The target is a HEAT repeat domain-containing protein from Morganellaceae.

Target sequence: MLDKKIELIISFVKRKIDQETLVQEYIENFDEINICYELELSMLEENSDAIEYFLYFGALLKYEYTCIHILNILILMQWHNSHEDLARLLQRYKDPSSVDALYQVSNFELEYLDFDDSYALAVKCIWGLGDIGTPEALEKLKILSTSDNEIIKENAINQLKRRSK

Starting minibinder: MTLLEQVKNAKNAVEFAEADNKIYNQQYKALAAKYGAKGDEGMELLKSLPEYQKAFEIRKAALRVIIPSSKEEYLASKRQ

Predicted structure:
């Protein structure tokens, strides 16, 4: 049951159980910790809170995400509030399949980020494109380097300079 | 072509997300503002509405076509 899975994670967050107990009881009740599966299911159901909790659980466990394709689709969706966490994951994995998603998201205007004058999400996406560094990623960075947004423009230029060395 | 038709006909994640995000911004955000719906409770309320349920099932079915059907299939494609 999704509700029981999230209740266990919340119990850890509220310090009612420790991490060892969380892992032990999760596996005992649900047979495995499969965060990729839970993210896919949460995406299909548009469950924003579940995305947040399972990304938190993954970070806690240093989970190895074998489901880059799910992360790529999920970051493109605007109904949740976990875009910066996903951008950092995609940057870490440096998978070329993430280039189109990172580029699209760098241009998003998300309501929950309206007050972010630092454009942190766009910057993280640009850093991800720079770390991937394929010809396709560099092509996207060249487009972003002509942006009317000075923060996006400067970060894209910096990534292009870093990769040219 | 309607946004739901665009969702049904999407051939990749980017096409799907473009149409689906417009539905979200036109329908879901308006309902959230009107009724204070947010997070899981807000989405659960919206999913209880009959006309919303029909659109939701259409988009979920379309998304399943884009998502690889098994993690074994995804892992095999990544090893290439």
């Amino acid at each position: 049951m999704l509700d029981k899975k999230i209740e266990l994670i919340i119990s850890f967050v509220k310090r009612k159980i420790d991490q060892e107990t969380l892992v032990q009881e999760y596996i005992e009740n649900f047979d495995e910790i499969n965060i990729c599966y839970e993210l896919e299911l949460s995406m299909l159901e548009e469950n924003s809170d579940a995305i947040e909790y399972f990304l938190y659980f993954g970070a806690l466990l240093k989970y190895e995400y074998t489901c880059i394709h799910i992360l790529n689709i999920l970051i493109l969706m605007q109904w949740h509030n976990s875009h910066e966490d996903l951008a950092r994951l995609l940057q870490r994995y440096k998978d070329p399949s993430s280039v189109d998603a990172l580029y699209q998201v760098s241009n998003f205007e998300l309501e929950y980020l309206d007050f972010d004058d630092s454009y942190a999400l766009a910057v993280k996406c640009i850093w991800g494109l720079g770390d991937i560094g394929t010809p396709e990623a560099l092509e996207k960075l060249k487009i972003l380097s002509t942006s009317d947004n000075e923060i996006i423009k400067e970060n894209a230029i910096n990534q292009l300079k870093r990769r040219s060395k | 072509m309607t946004l739901l038709e665009q969702v049904k006909n999407a051939k990749n994640a980017v096409e799907f997300a473009e149409a689906d995000n417009k539905i979200y911004n036109q329908q879901y955000k308006a309902l959230a503002a009107k009724y204070g719906a947010k997070g899981d409770e807000g989405m659960e309320l919206l999913k209880s509405l009959p006309e919303y349920q029909k659109a939701f099932e259409i988009r979920k079915a379309a998304l399943r076509v884009i998502i690889p059907s098994s993690k074994e299939e995804y892992l095999a494609s990544k090893r290439q």

All structures and binding effects here are inferred by computation, not observed.

The first round evaluates phenylalanine in place of the binder's Arg64, and the result is predicted to bind about as tightly as the starting design, which remains the running best. Either side chain rests against target Leu44. The pose shifts, gaining contacts with target Glu40 and Tyr37 while giving up Thr66 and Cys67.

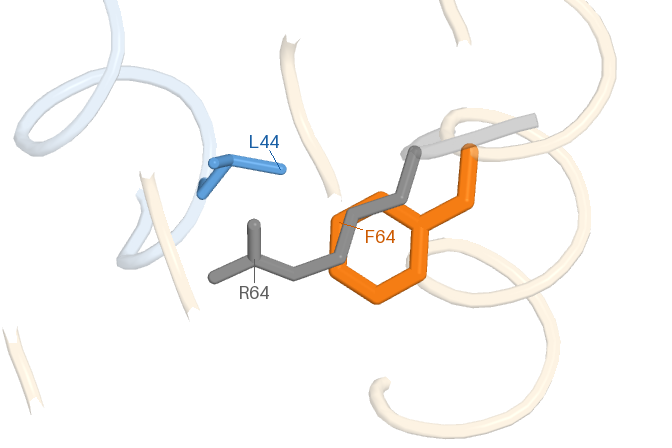
Phenylalanine in place of Arg64 beside target Leu44, with the old side chain gray, the new one orange and target residues blue. These views use one predicted model apiece and draw its polar contacts as dashes; the discussion ignores those that don't recur across predictions.

The predicted outcome of lysine in place of Tyr52 is a large loss of binding. The tyrosine only grazes target Glu46, yet with lysine the binder finds no reliable pose. So faint a contact does not explain the loss.

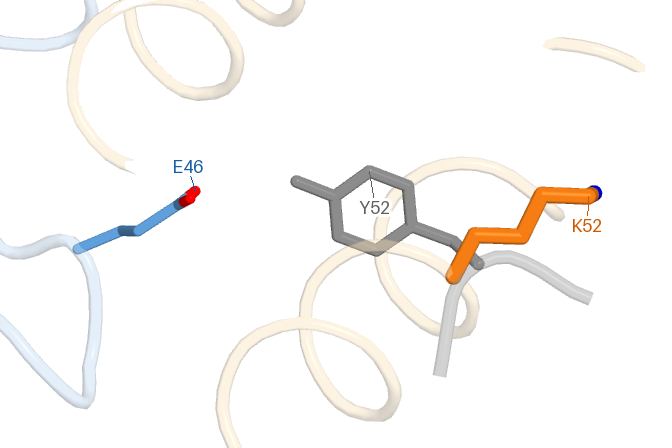
Lysine in place of Tyr52, overlaid on the earlier pose near target Glu46.

When lysine in place of Asp20, histidine in place of Asp40 and arginine in place of Tyr52 are introduced together, predicted binding declines sharply. The aspartates lie near target Glu46 and Asp49, respectively, so replacing them could ease repulsion, but no dependable complex emerges. Losing Tyr52 again may be responsible, though this round cannot isolate it.

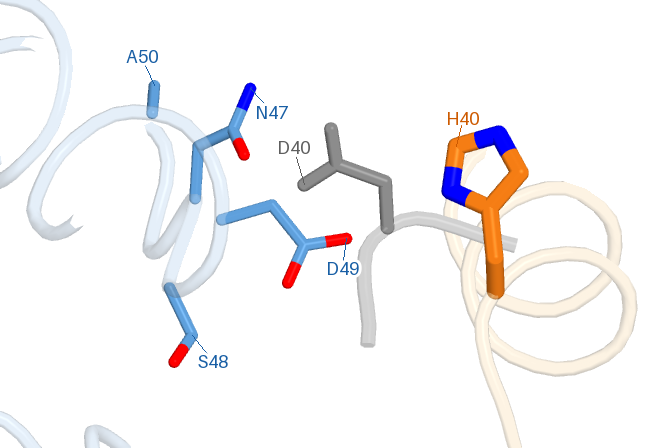
Histidine in place of Asp40, overlaid on the earlier pose near target Asn47, Ser48, Asp49 and Ala50.

For alanine in place of Glu18, aspartate in place of Asn25 and tyrosine in place of Leu63, expected affinity is badly compromised. Position 18 loses a faint touch on target Gln104, and position 25 its hydrogen bond to target Gln78. Tyr63 keeps target Met43 and Leu44 but trades Met77 for Ile73, while the binder's Lys60 and Arg64 leave Leu44, perhaps displaced by the ring.

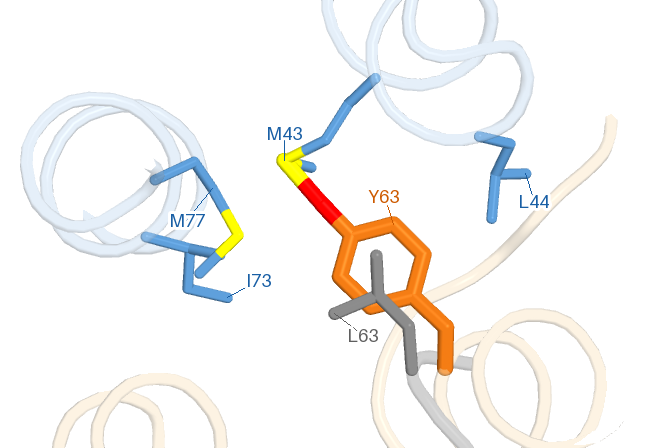
Tyrosine in place of Leu63, with target Met43, Leu44, Ile73 and Met77.

Next comes arginine in place of the binder's Met43, in helix 3, giving a binder predicted to be tighter than the running best. The methionine merely brushes target Glu46, whereas arginine hydrogen-bonds to the backbone of target Trp79. A long hydrogen-bond donor seems to suit this loop, and Arg43 is carried forward.

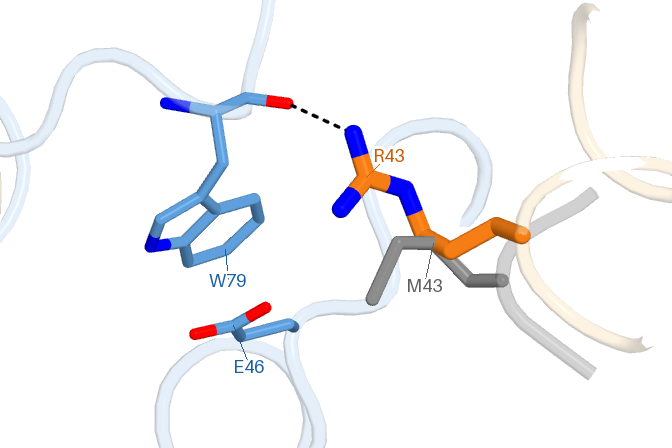
Arginine in place of the binder's Met43, with target Glu46 and Trp79.

With arginine in place of Ala17, leucine in place of Arg64 and proline in place of Ile67, the modelled outcome is a heavy loss. The original residues touch target Leu76, Leu44 and the Glu40–Met43–Leu44 patch, respectively, and the variant has no trustworthy pose. Proline could disrupt helix 4, and arginine could crowd the space alanine fills.

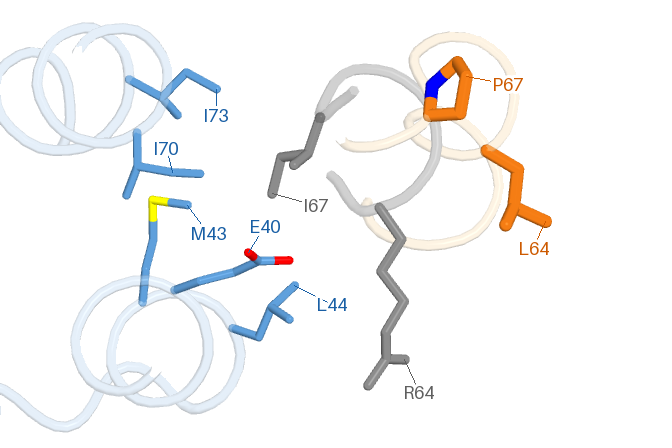
Proline in place of Ile67 and leucine in place of Arg64, overlaid on the earlier pose near target Glu40, Met43, Leu44, Ile70 and Ile73.

When isoleucine is introduced in place of Val14, in helix 2, predicted binding improves. Valine reaches only target Gln104, while isoleucine also meets Leu76 and Asp100. The extra carbon probably fills spare room, outweighing a lost contact between binder Leu63 and target Met77. Ile14 joins the running best.

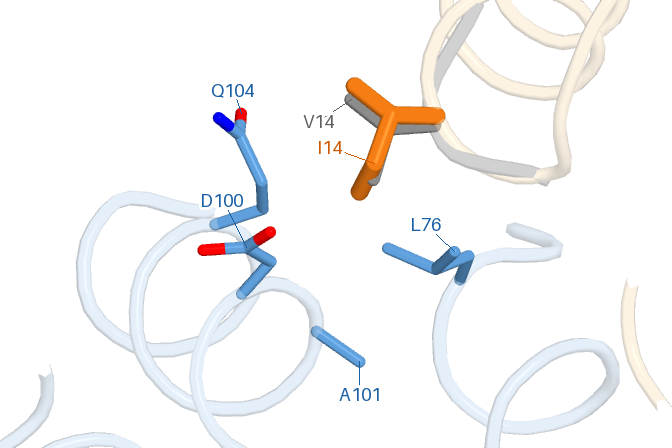
Isoleucine in place of Val14, with target Leu76, Asp100, Ala101 and Gln104.

For phenylalanine in place of Leu63, computed affinity is greatly reduced. The ring adds target Glu40 to leucine's contacts with Met43 and Leu44, but the binder's Ile67 loses all three. Despite gains elsewhere, an aromatic here appears to push aside its neighbor one helical turn away.

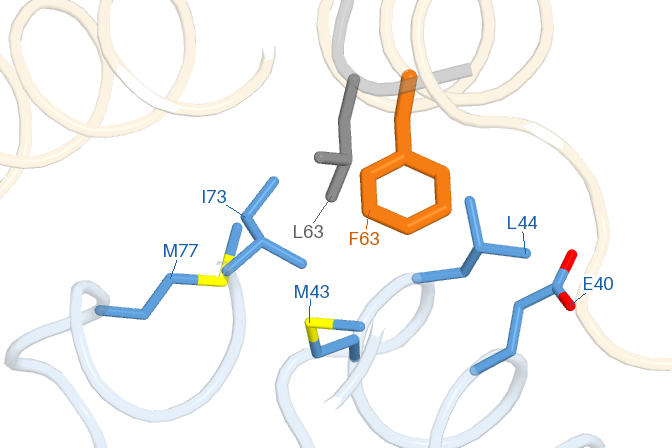
Phenylalanine in place of Leu63, with target Glu40, Met43, Leu44, Ile73 and Met77.

The next round tests histidine in place of Ala17, serine in place of Asp20 and aspartate in place of Tyr24, and the variant is predicted to bind far more loosely. His17 keeps target Leu76 and adds Phe108, and Ser20 removes a like charge near target Glu46. However, Asp24 abandons tyrosine's packing against target Gln78 and Trp79, and the binder's Asn21 and Asn25 lose their hydrogen bonds to Gln78. The weakened hold on this loop is a likely cause.

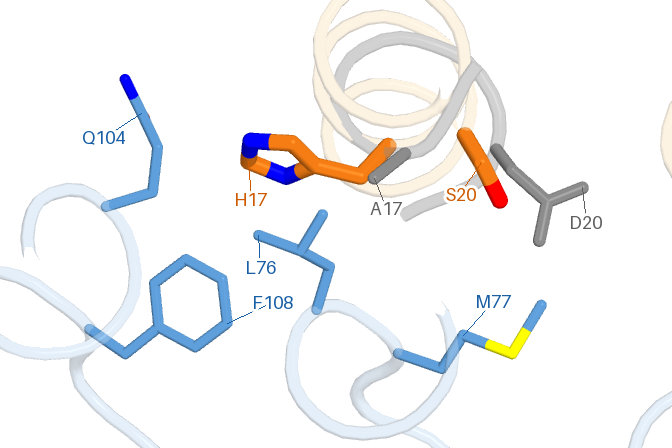
Histidine in place of Ala17 and serine in place of Asp20, with target Leu76, Met77, Gln104 and Phe108.

The predicted outcome of isoleucine in place of Tyr28 is essentially no change, so tyrosine stays. Its hydrogen bond and packing with target Glu111 disappear, but the binder's Lys29 forms a salt bridge to that glutamate, which may compensate.

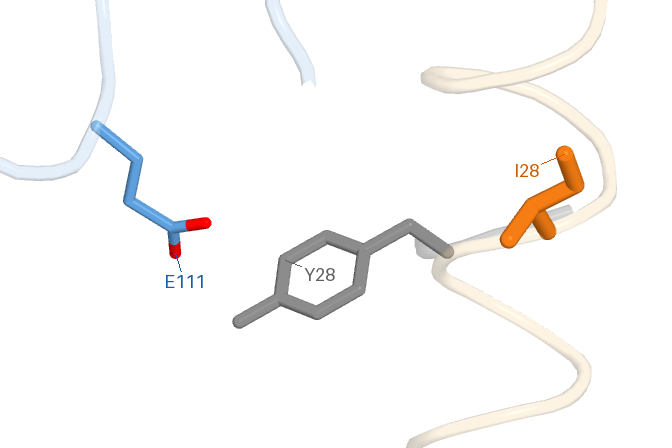
Isoleucine in place of Tyr28, with target Glu111.

When tyrosine in place of Asp40, valine in place of Leu63 and glutamine in place of Lys71 go in together, modelled binding declines. Tyr40 replaces a like-charge pairing with packing against target Asp49, Val63 touches target Met77 as well as Met43 and Leu44, and Gln71 keeps target His69. The binder's Ile67 slips off target Leu44, but no single substitution can be blamed.

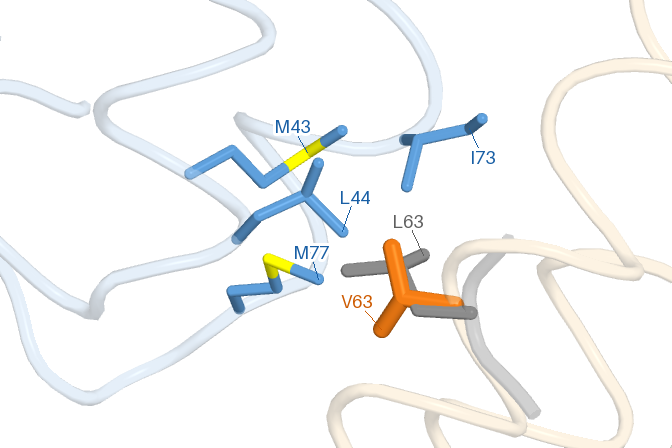
Valine in place of Leu63, with target Met43, Leu44, Ile73 and Met77.

For tyrosine in place of Asn21, expected affinity is severely compromised. Asparagine hydrogen-bonds to the backbone of target Leu76 and Gln78, and the variant has no convincing pose. A bulky ring probably cannot reproduce the small amide's close fit.

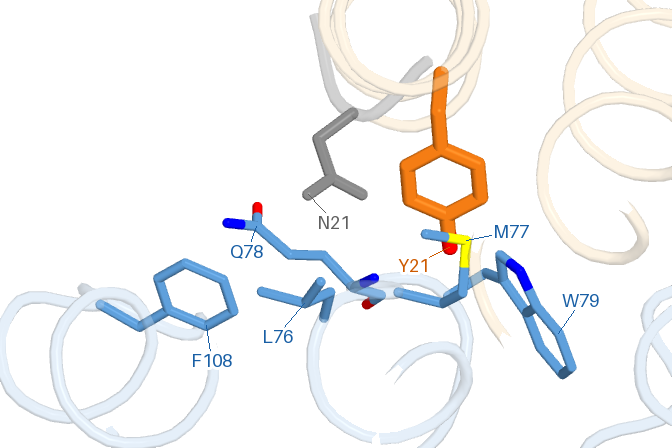
Tyrosine in place of Asn21, overlaid on the earlier pose near target Leu76, Met77, Gln78, Trp79 and Phe108.

Histidine in place of Arg59 is evaluated next, and the result is a much looser binder in the prediction. Arginine's salt bridge to target Glu46 gives way to a contact with target Met77. The pose shifts, taking binder Ile14 off target Leu76 and Asp100, and binder Phe16 off Met77. Shorter and mostly neutral, histidine seems unable to anchor the binder in the same way.

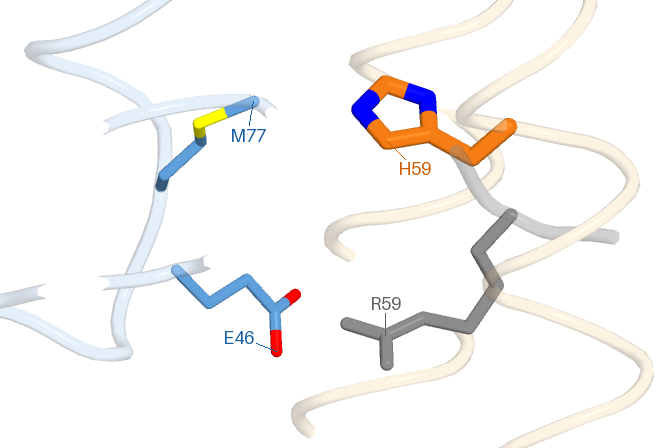
Histidine in place of Arg59, with target Glu46 and Met77.

The computed outcome of isoleucine in place of Phe16 is a large loss. The ring lies against target Met77, while isoleucine makes no lasting contact. Methionine packs well against aromatics, and hydrophobicity without that reach appears insufficient.

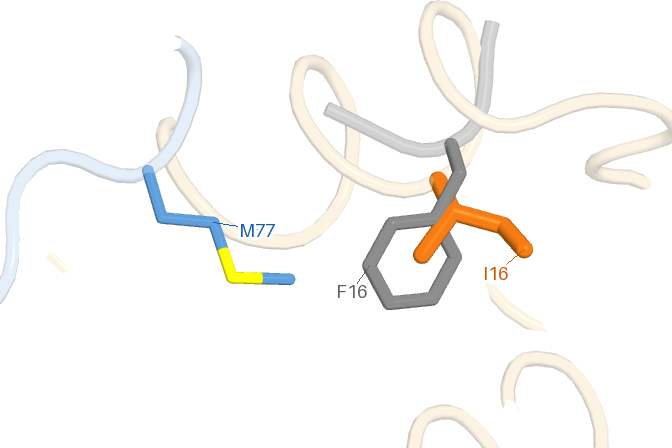
Isoleucine in place of Phe16, with target Met77.

When histidine in place of Gln27, glutamate in place of Pro68 and tyrosine in place of Lys71 are introduced, predicted binding improves, and all three are kept. Positions 27 and 68 have no steady target contact before or after, and Tyr71 meets target His69 as lysine does. The binder's Ile67 gains target Ile73. Removing proline might regularize helix 4, but the credit cannot be assigned.

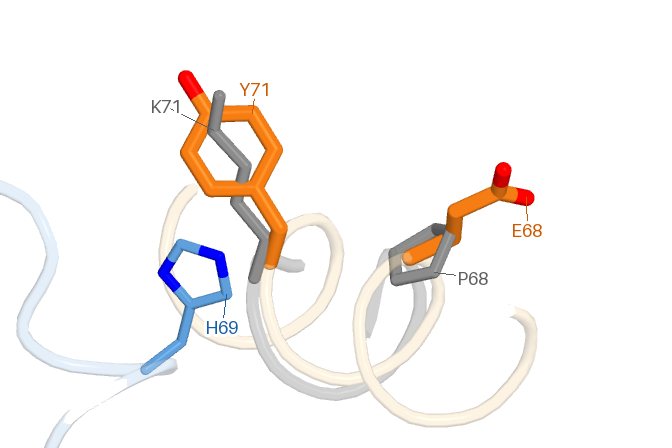
Tyrosine in place of Lys71 and glutamate in place of Pro68, with target His69.

For serine in place of Tyr71, expected affinity is about unaltered, and the running best stands. Serine still touches target His69. Binder Ile67 loses target Ile73, while binder Tyr74 gains a hydrogen bond to target Asp95. The ring at position 71 therefore seems dispensable.

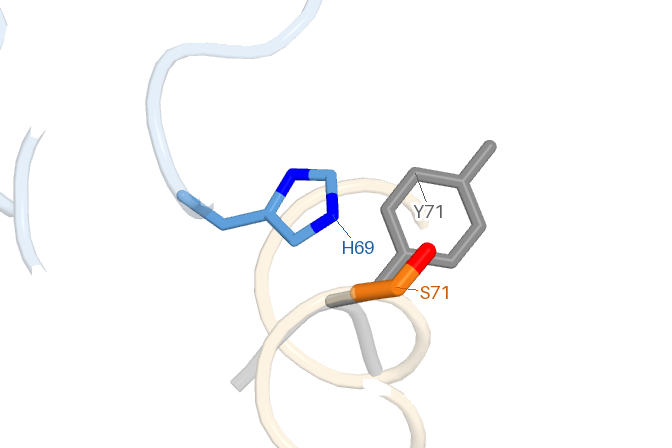
Serine in place of Tyr71, with target His69.

Lysine in place of Tyr52 is evaluated again on the updated running best, and is predicted to bind far more loosely. Tyrosine by now both hydrogen-bonds to and packs against target Glu46. Lysine holds no steady contact and the binder adopts a different pose, suggesting that opposite charge cannot replace the ring's fit.

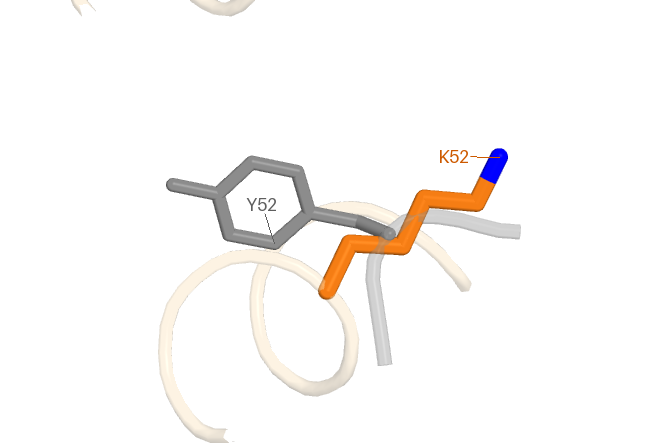
Lysine in place of Tyr52, with the earlier binder overlaid on the new pose.

The predicted outcome of arginine in place of Tyr24 is a loss. Arginine keeps target Trp79 and adds a salt bridge to target Glu46, but gives up tyrosine's contact with target Gln78. The binder's Asn25 also loses its hydrogen bond to Gln78, and the new salt bridge apparently does not repay those losses.

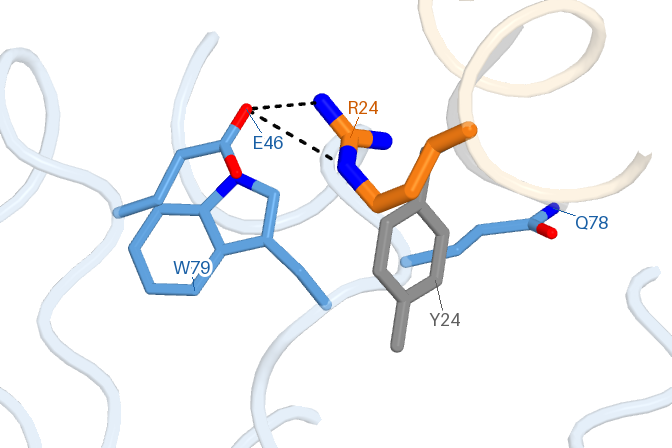
Arginine in place of Tyr24, with target Glu46, Gln78 and Trp79.

The best design overall carries Ile14, His27, Arg43, Glu68 and Tyr71. It has a confidently modelled interface and is predicted to bind far better than the starting design.

Final sequence: MTLLEQVKNAKNAIEFAEADNKIYNQHYKALAAKYGAKGDEGRELLKSLPEYQKAFEIRKAALRVIIESSYEEYLASKRQ

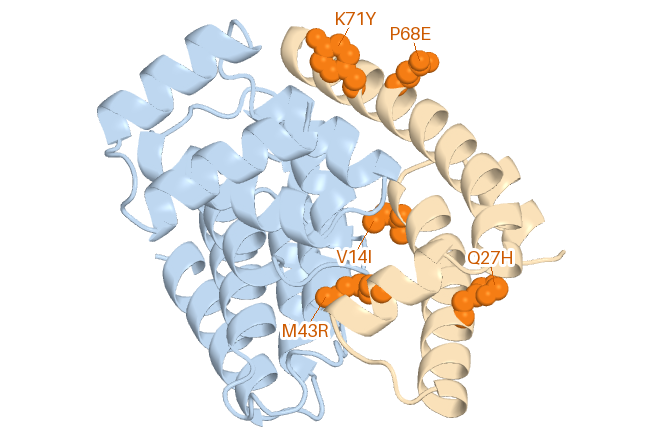
The final complex, with the target pale blue, the binder pale orange and the changed side chains as orange spheres.

The predictions favor a binder that holds the target's Leu76–Trp79 stretch through Ile14, aromatic Phe16 and Tyr24, the small amide of Asn21 and the long donor Arg43. Around target Glu46, they favor Arg59 for its salt bridge and Tyr52 for its ring and hydroxyl. Against target Met43 and Leu44, they favor aliphatic Leu63 and Ile67. Binder positions 28, 64 and 71 tolerate the single substitutions tried.

The predictions disfavor aromatic bulk at binder positions 21 and 63, shorter replacements for Phe16 or Arg59, and trading Tyr24 or Tyr52 for a positive charge, even beside an acidic patch.